# Fitting a minibinder to the helices of a PTS IIA subunit

This site posed a problem of mixed chemistry: a binder had to cover a long helical surface on which leucines, isoleucines and methionines lay among charged and polar side chains. Burying hydrocarbon is generally favorable, whereas burying a polar group costs it its contact with water. The target was subunit IIA of a PTS lactose/cellobiose transporter from Clostridia.

Target sequence: MEDMELICLQIISNAGEARSESMAALAAARNSRFDEAGEHLAAAGEKMKEAHHVHTRLITMDASGELDKIGLIMIHSEDIMMGAEITLALAREMVEMYKSRA

Starting minibinder, 63 residues: SNDELEKAKKIAVDKLNVDLFNGKAFLKYFLSQPDGKVPEILIKHDRKRIKDVEELIQLIKDF

Co-folded model of the target and the binder:
């Protein structure tokens, strides 16, 4: 497994954890546990930040000529990262909507 | 208003259905590869992604 593939898996893992925390926030909010929901959203934000930091490394590698070829796993990591960002954005809004109904 | 909420829900579900379509396409492709070619952890992440997106869609519809 090339170093680039390991970096892409790191992006996928961090983004996946962010998505999982986003879903946990929604579960907590549906049960009116809004402090717990806030903690999950904060954890999701931290995992998204880690995914973004790892992703920035790929951009830097390409700019310096160290990135040889864009492969399917790299494209997939971008897809997973963007999907997790959308999920987090929706989860933040929905937690607020659940609060307004409580 | 209820009309604004229903419009927002439809937009969100439509976008999530695109994400779901792409996720299923990736998973189908990875599962078509020879045994051991695709790391098992990647398949586990893809299956979880699909499950999570399906759940989110349902939560939005039920809201």

The binder's first helix lay against target L72, H76, D79 and L90. Its second ran from target L9 past R19 and M23 to R30, and its terminal residue reached target M97, Y98 and R101. Each variant was made from the best design up to that point, called the working design. All structures and binding effects here were computed, and would need experiments to confirm them.

## D46E/D52T

In the binder's second helix, D46 hydrogen-bonded to target H76, while D52 lay against target M23 and formed a salt bridge with R19. With D46E/D52T, affinity was predicted to decrease, and the starting design stayed. E46 kept the hydrogen bond, but T52 touched R19 and M23 without the salt bridge. Losing that charge pair may have hurt, although the longer acid at 46 could also have contributed.

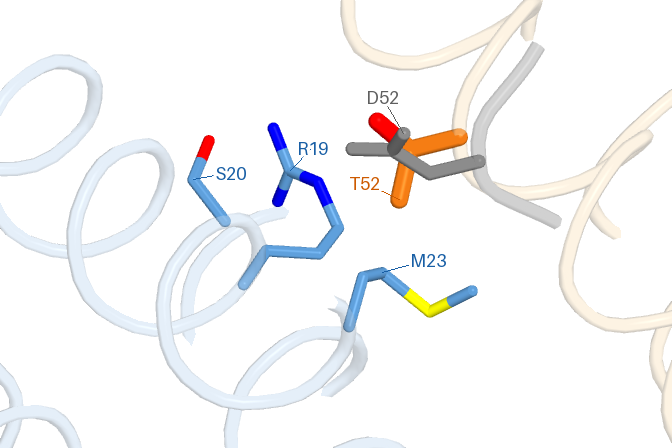
D52T beside target R19, S20 and M23, with the old side chain gray, the new one orange and target residues blue. Here and below, any dashes link polar atoms that lie close in one sampled model; the description keeps to bonds found in a majority of the models.

## F26W/D52E

Binder F26, in the first helix, rested on target L72, H76 and D79, and D52 paired with target R19. Once the binder took on F26W/D52E, its predicted engagement was enhanced, and this became the working design. W26 reached target I75 and hydrogen-bonded to D79, which a phenyl ring cannot do. E52 kept the salt bridge and added a hydrogen bond to target S20. The indole's donor, the acid's extra reach, or both could explain the gain.

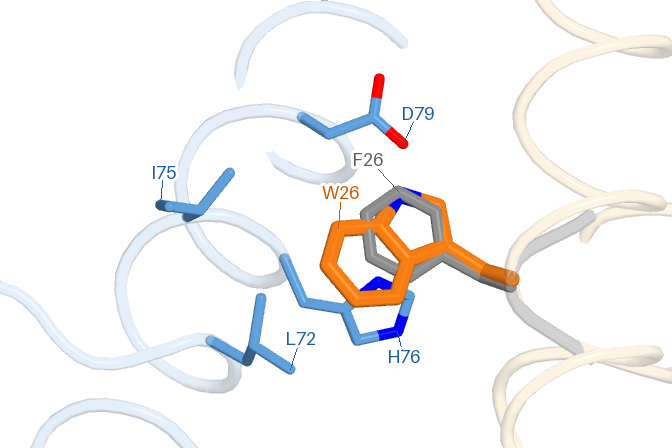
F26W with target L72, I75, H76 and D79.

## I41F/F63E

Binder I41, in the second helix, touched target L9, and the terminal F63 lay against target M97, Y98 and R101. The computed verdict on I41F/F63E was strongly unfavorable, and neither edit was kept. F41 touched target L9 and S13, while E63 stayed beside M97 and Y98 and formed a salt bridge with R101. That bridge may not have repaid the cost of placing a charge against nonpolar surface, though the bulk at 41 was also suspect.

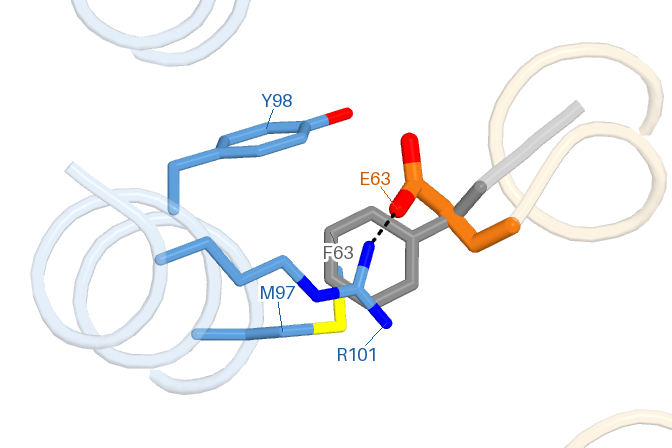
F63E with target M97, Y98 and R101.

## W26Q/R49L

Binder W26 covered target L72, I75 and H76 and bonded to D79. R49, in the second helix, touched target R19 and I80 and formed a salt bridge with D79. All told, the W26Q/R49L variant was modelled to bind much more weakly and was dropped. Q26 contacted only H76, with a hydrogen bond, and L49 kept R19 and I80. Neither reached D79. Losing the broad indole surface was a plausible cause, but the edits were not separated.

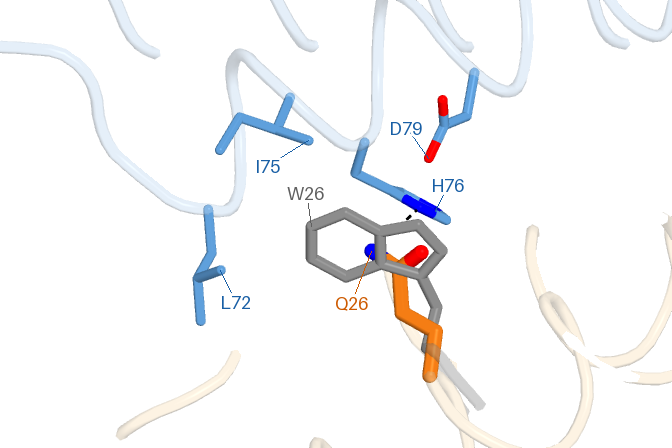
W26Q among target L72, I75, H76 and D79.

## H45F/L56T

Along the binder's second helix, H45 met target I12 and S13, and L56 met target M23 and T87. Computationally, the binder carrying H45F/L56T compared very unfavorably with the working design, which was retained. No reliable bound arrangement emerged, so new contacts could not be assigned. Threonine may have been too short and polar to replace leucine, or phenylalanine may have fitted poorly at 45.

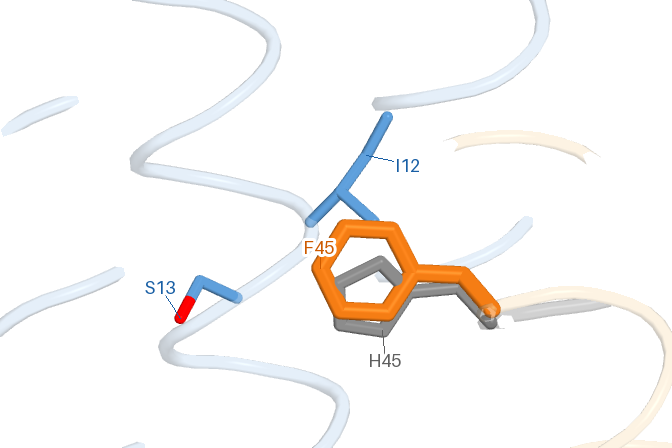
H45F with target I12 and S13.

## H45S/F63L

Binder H45 sat against target I12 and S13, and F63 against target M97, Y98 and R101. With H45S/F63L, affinity was expected to stay about level, and the edits were not adopted. S45 only grazed target I12 and R19. L63 covered target M94, M97 and Y98, while binder L5 gained contact with M97 and L56 with M94. An aromatic ring therefore seemed dispensable at 63, although gains there could have masked a loss at 45.

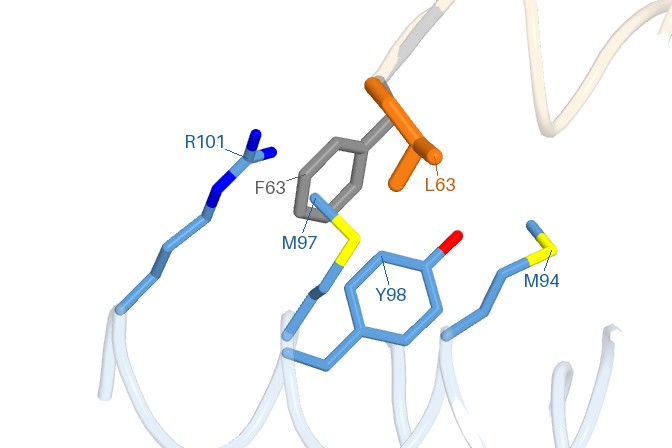
F63L with target M94, M97, Y98 and R101.

## D19P/E52L

Binder D19, in the first helix, lay near the like charge of target D79. E52 bonded to target R19 and S20 and touched M23. When the binder took on D19P/E52L, its predicted engagement was severely impaired, and the pair was rejected. The variant could not be placed on the target with confidence. Proline may have disrupted the helix, outweighing any relief of repulsion, and leucine could not supply the polar bonds at 52.

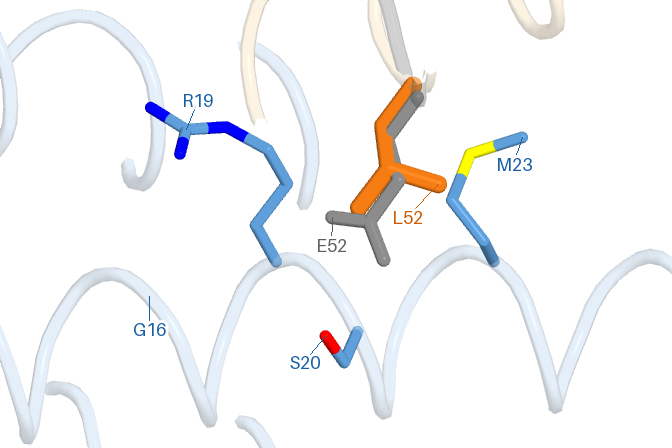
E52L with target G16, R19, S20 and M23.

## A12F/I41V

Binder A12, in the first helix, touched target L90, and I41 touched target L9. The computed assessment of A12F/I41V was unfavorable, so the working design stood. Both new residues kept the same partners, but binder L16 lost its contact with L90. The large ring may simply have displaced a useful neighbor, while valine offered L9 less surface.

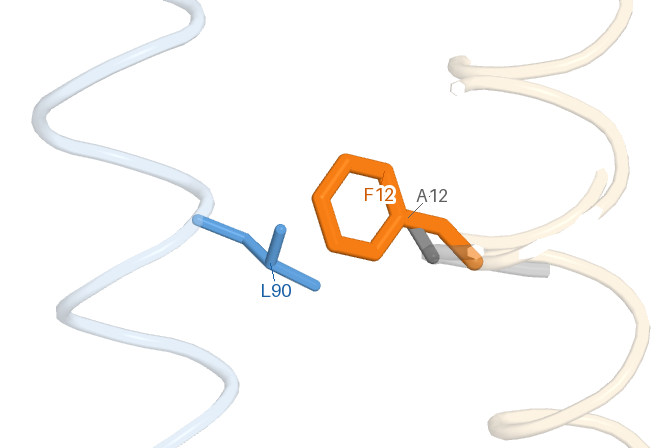
A12F beside target L90.

## W26L/D46H

Binder W26 and D46 both engaged target H76, the first by packing and the second by a hydrogen bond. W26 also reached target L72, I75 and D79. Overall, the W26L/D46H variant was predicted to bind far more weakly and was discarded. Its position on the target was too uncertain to interpret. Removing the indole and the acid together may have stripped away much of the complementarity around H76.

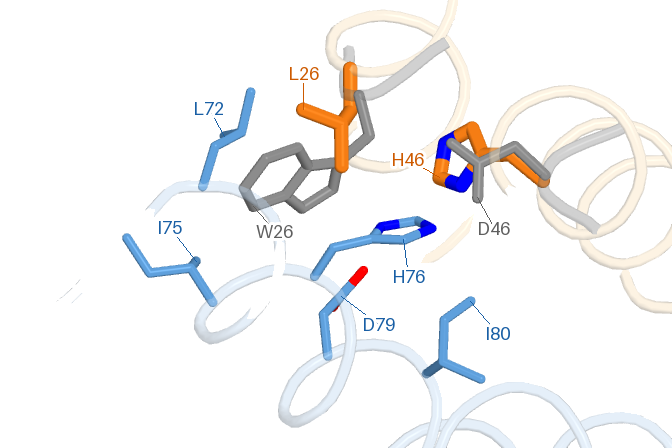
W26L/D46H with target L72, I75, H76, D79 and I80.

## F30I/F63I

Binder F30, in the first helix, leaned on target H76, and F63 on target M97, Y98 and R101. In the calculations, the binder carrying F30I/F63I fared far worse than the working design and was set aside. I30 made no lasting contact, and binder W26 lost target I75. I63 touched target M94 and M97 and had a backbone hydrogen bond with R101, but missed Y98. Isoleucine may have lacked the reach needed at either position.

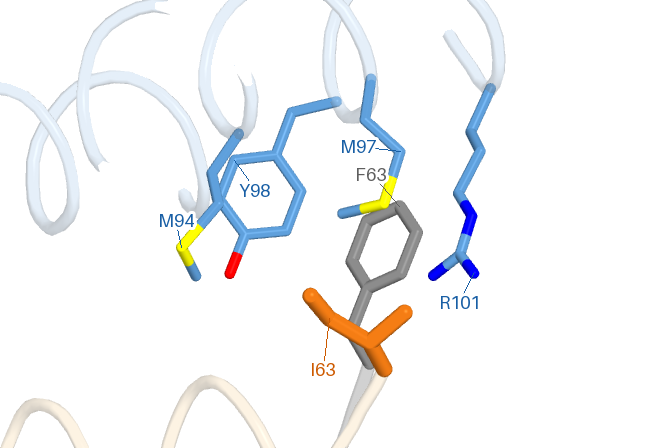
F63I with target M94, M97, Y98 and R101.

## H45Y/F63D

Binder H45 contacted target I12 and S13, while F63 covered target M97, Y98 and R101. With H45Y/F63D, predicted affinity fell sharply, and neither edit survived. Y45 added contact with target G16 and a hydrogen bond to S13. D63 formed a salt bridge with R101 but left M97 and Y98 behind. As with glutamate, an acid seemed a poor substitute for nonpolar packing, although tyrosine could have carried its own cost.

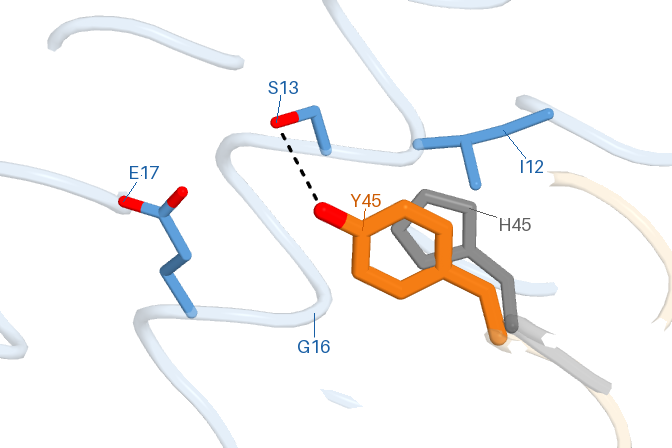
H45Y with target I12, S13, G16 and E17.

## G36S/R49Q

Binder G36, in the loop between the helices, had no persistent target contact. R49 touched target R19 and I80 and paired with D79. Once the binder took on G36S/R49Q, its modelled engagement was enhanced, and both edits entered the working design. Q49 kept R19 and I80 without the salt bridge, S36 stayed off the target, and binder D19 no longer lay close to D79.

Glutamine may have relieved repulsion from target R19 while remaining polar, unlike the earlier leucine. Serine may also have steadied the loop, so neither edit could take sole credit.

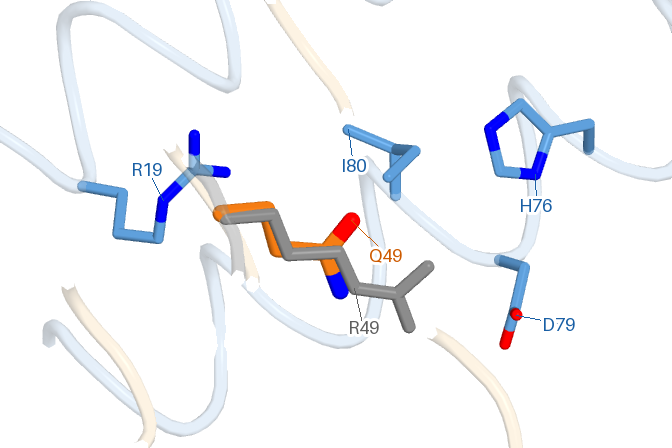
R49Q with target R19, H76, D79 and I80.

## F30Y/F63M

Binder F30 rested on target H76, and F63 on target M97, Y98 and R101. The computed call on F30Y/F63M was neutral, leaving the working design unchanged. Y30 kept the H76 contact. M63 lay against target M94, M97 and Y98, with a backbone hydrogen bond to R101, and binder L5 and L56 joined that patch. Both replacements apparently preserved the relevant chemistry, a ring at 30 and nonpolar surface at 63.

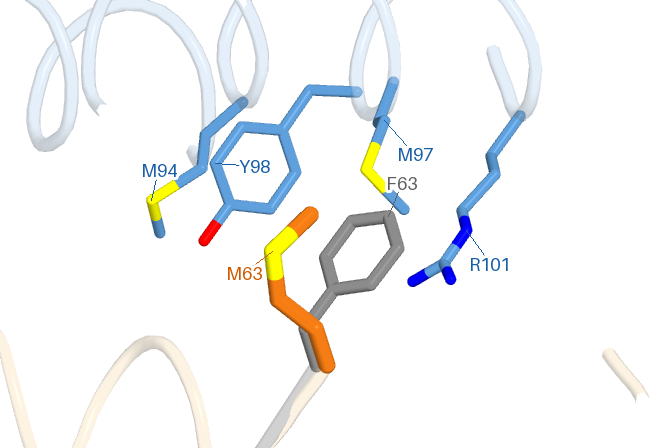
F63M with target M94, M97, Y98 and R101.

## E40K/F63M

Binder E40, early in the second helix, had no regular partner on the target, whereas F63 met target M97, Y98 and R101. On balance, the E40K/F63M variant was predicted to bind about as well as the working design and was not carried forward. K40 likewise found no partner, and M63 again covered target M94, M97 and Y98. The charge reversal probably mattered little because it lay outside the interface.

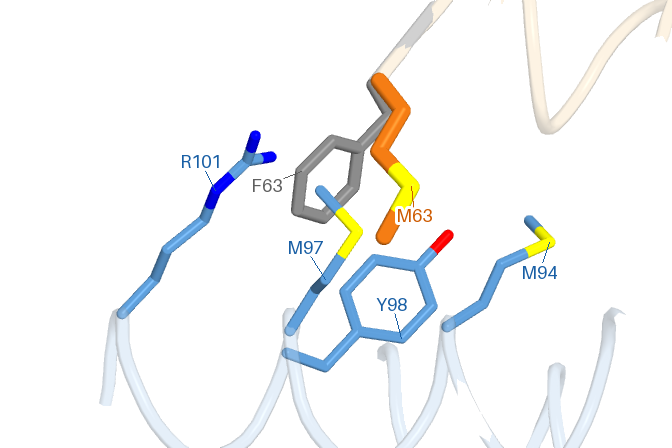
F63M beside target M94, M97, Y98 and R101.

## P39N/F63M

Binder P39, near the start of the second helix, made no sustained target contact, and F63 touched target M97, Y98 and R101. Computationally, the binder carrying P39N/F63M compared favorably with the working design and replaced it. N39 stayed off the target, while M63 covered target M94, M97 and Y98 and had the backbone bond to R101. Binder W26 gained a hydrogen bond to target H76, and V38 reached target M1.

Because F63M had appeared in two neutral variants, the difference suggested an indirect effect of replacing proline, perhaps on how the helix was seated. P39N was not tested alone, however.

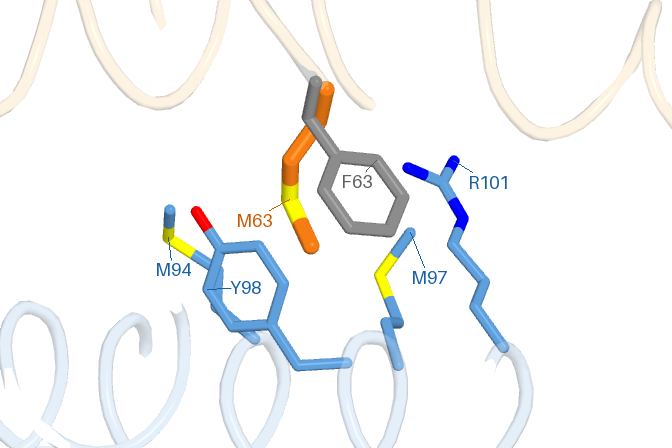
F63M against target M94, M97, Y98 and R101.

## K48F/L56A

In the binder's second helix, K48 hydrogen-bonded to target S20, and L56 sat among target M23, T87 and M94. With K48F/L56A, affinity was expected to drop steeply, and the variant was rejected. The modelling yielded no trustworthy complex. Phenylalanine could not replace lysine's hydrogen bond, and alanine probably left a gap. This echoed L56T, although both changes at 56 came with a second edit.

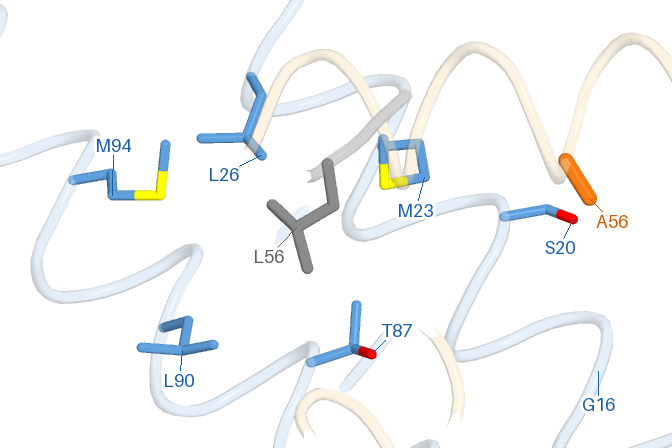
L56A laid onto the earlier design's pose, with nearby target residues including M23, T87 and M94.

## L59E/I60F

Near the end of the binder's second helix, L59 touched target L26 and R30, and I60 touched target M94. When the binder took on L59E/I60F, its computed engagement was greatly impaired, and the working design held. E59 formed a salt bridge with R30 and a hydrogen bond to target Y98, and F60 added target L90. Elsewhere, binder L56 lost target T87 and W26 lost its bond to target H76. Partly burying an acid, or accommodating a larger ring, may have cost more than the new contacts returned.

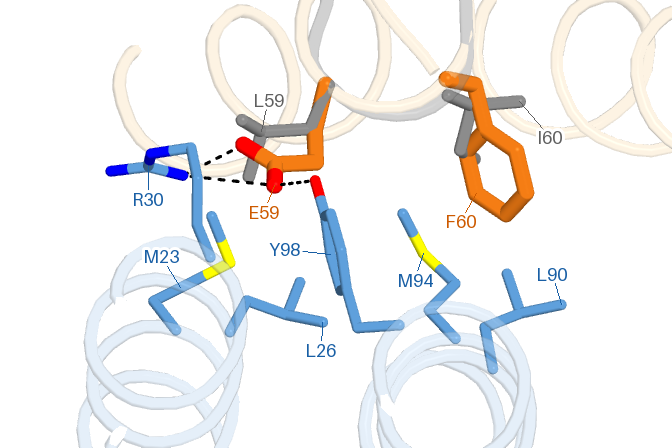
L59E/I60F with target M23, L26, R30, L90, M94 and Y98.

## V38F/E52Q

Binder V38, at the start of the second helix, touched target M1 and L9. E52 by then lay against target R19, S20 and M23, hydrogen-bonding to S20 without its earlier salt bridge. The predicted effect of V38F/E52Q was neutral, and the edits were not kept. F38 added target E5 and I73, but binder L42 lost L9. Q52 preserved the S20 bond, suggesting that reach and hydrogen bonding mattered more than charge in this setting.

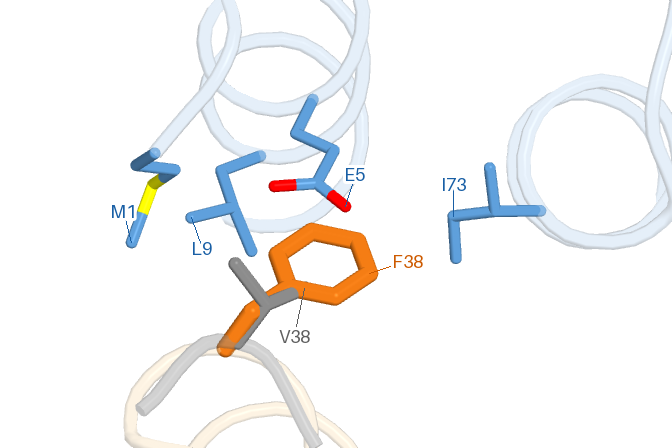
V38F with target M1, E5, L9 and I73.

## L5V/L59I

Binder L5, in the first helix, rested on target M97, and L59 on target L26 and R30. All told, the L5V/L59I variant was modelled to bind more weakly and was dropped. V5 scarcely reached M97. I59 kept both partners, but binder L56 lost target T87. Shortening residue 5, or moving the branch at 59 closer to the backbone, may have loosened the packing at this end.

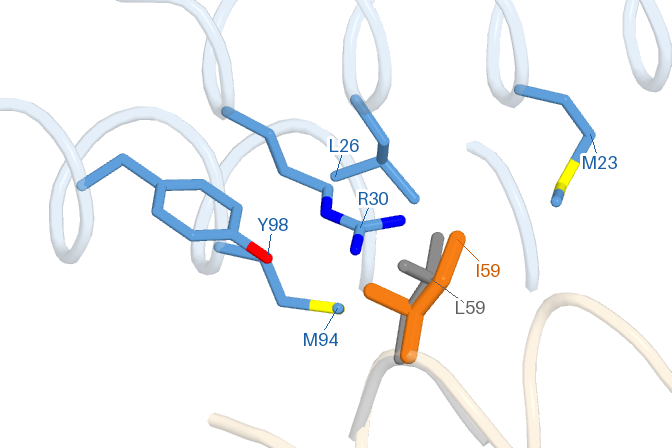
L59I with target M23, L26, R30, M94 and Y98.

## The resulting design: F26W/G36S/P39N/R49Q/D52E/F63M

The best design overall was the one reached with P39N/F63M. It was predicted to bind far better than the starting design, and its interface was modelled with confidence.

Final sequence: SNDELEKAKKIAVDKLNVDLFNGKAWLKYFLSQPDSKVNEILIKHDRKQIKEVEELIQLIKDM

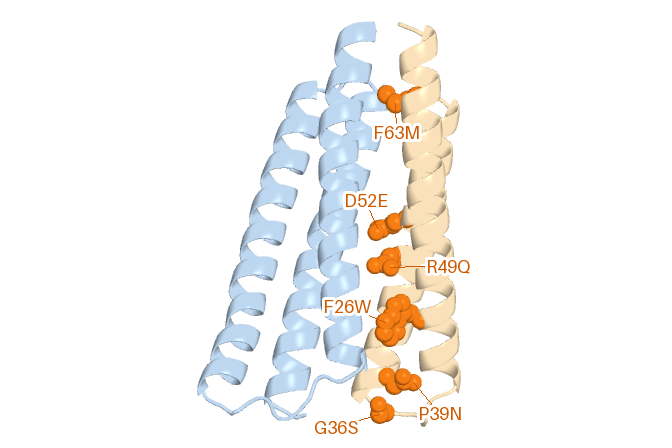
The whole final complex, with the target pale blue, the binder pale orange and side chains that differ from the start as orange spheres.

## What the predictions favored

Around target L72, I75, H76 and D79, the predictions favored aromatic surface combined with hydrogen bonding. Binder W26 supplied both, supported by Y29, phenylalanine or tyrosine at 30, and D46 bonded to H76. Variants that removed the ring at 26 or 30 fared much worse.

Near target R19 and S20, they favored polar side chains with enough reach: binder K48, an uncharged glutamine at 49, and glutamate or glutamine at 52. The salt bridge from position 49 to target D79 appeared dispensable.

Across target M23, L26, M94, M97 and Y98, they favored nonpolar packing from binder L5, L56, L59 and I60, with methionine, leucine or phenylalanine at 63. At the opposite end, binder V38, I41, L42 and H45 covered the region of target L9 and I12. Binder S36 and N39 accompanied predicted gains without contacting the target, so the turn between the helices also deserved attention.

The predictions argued against acids at binder positions 59 and 63, even when they formed salt bridges. Also disfavored were variants with small residues at 56, proline within the first helix, or larger rings at 12, 41, 45 or 60. Because every variant carried two edits, these preferences remained inferences from pairs.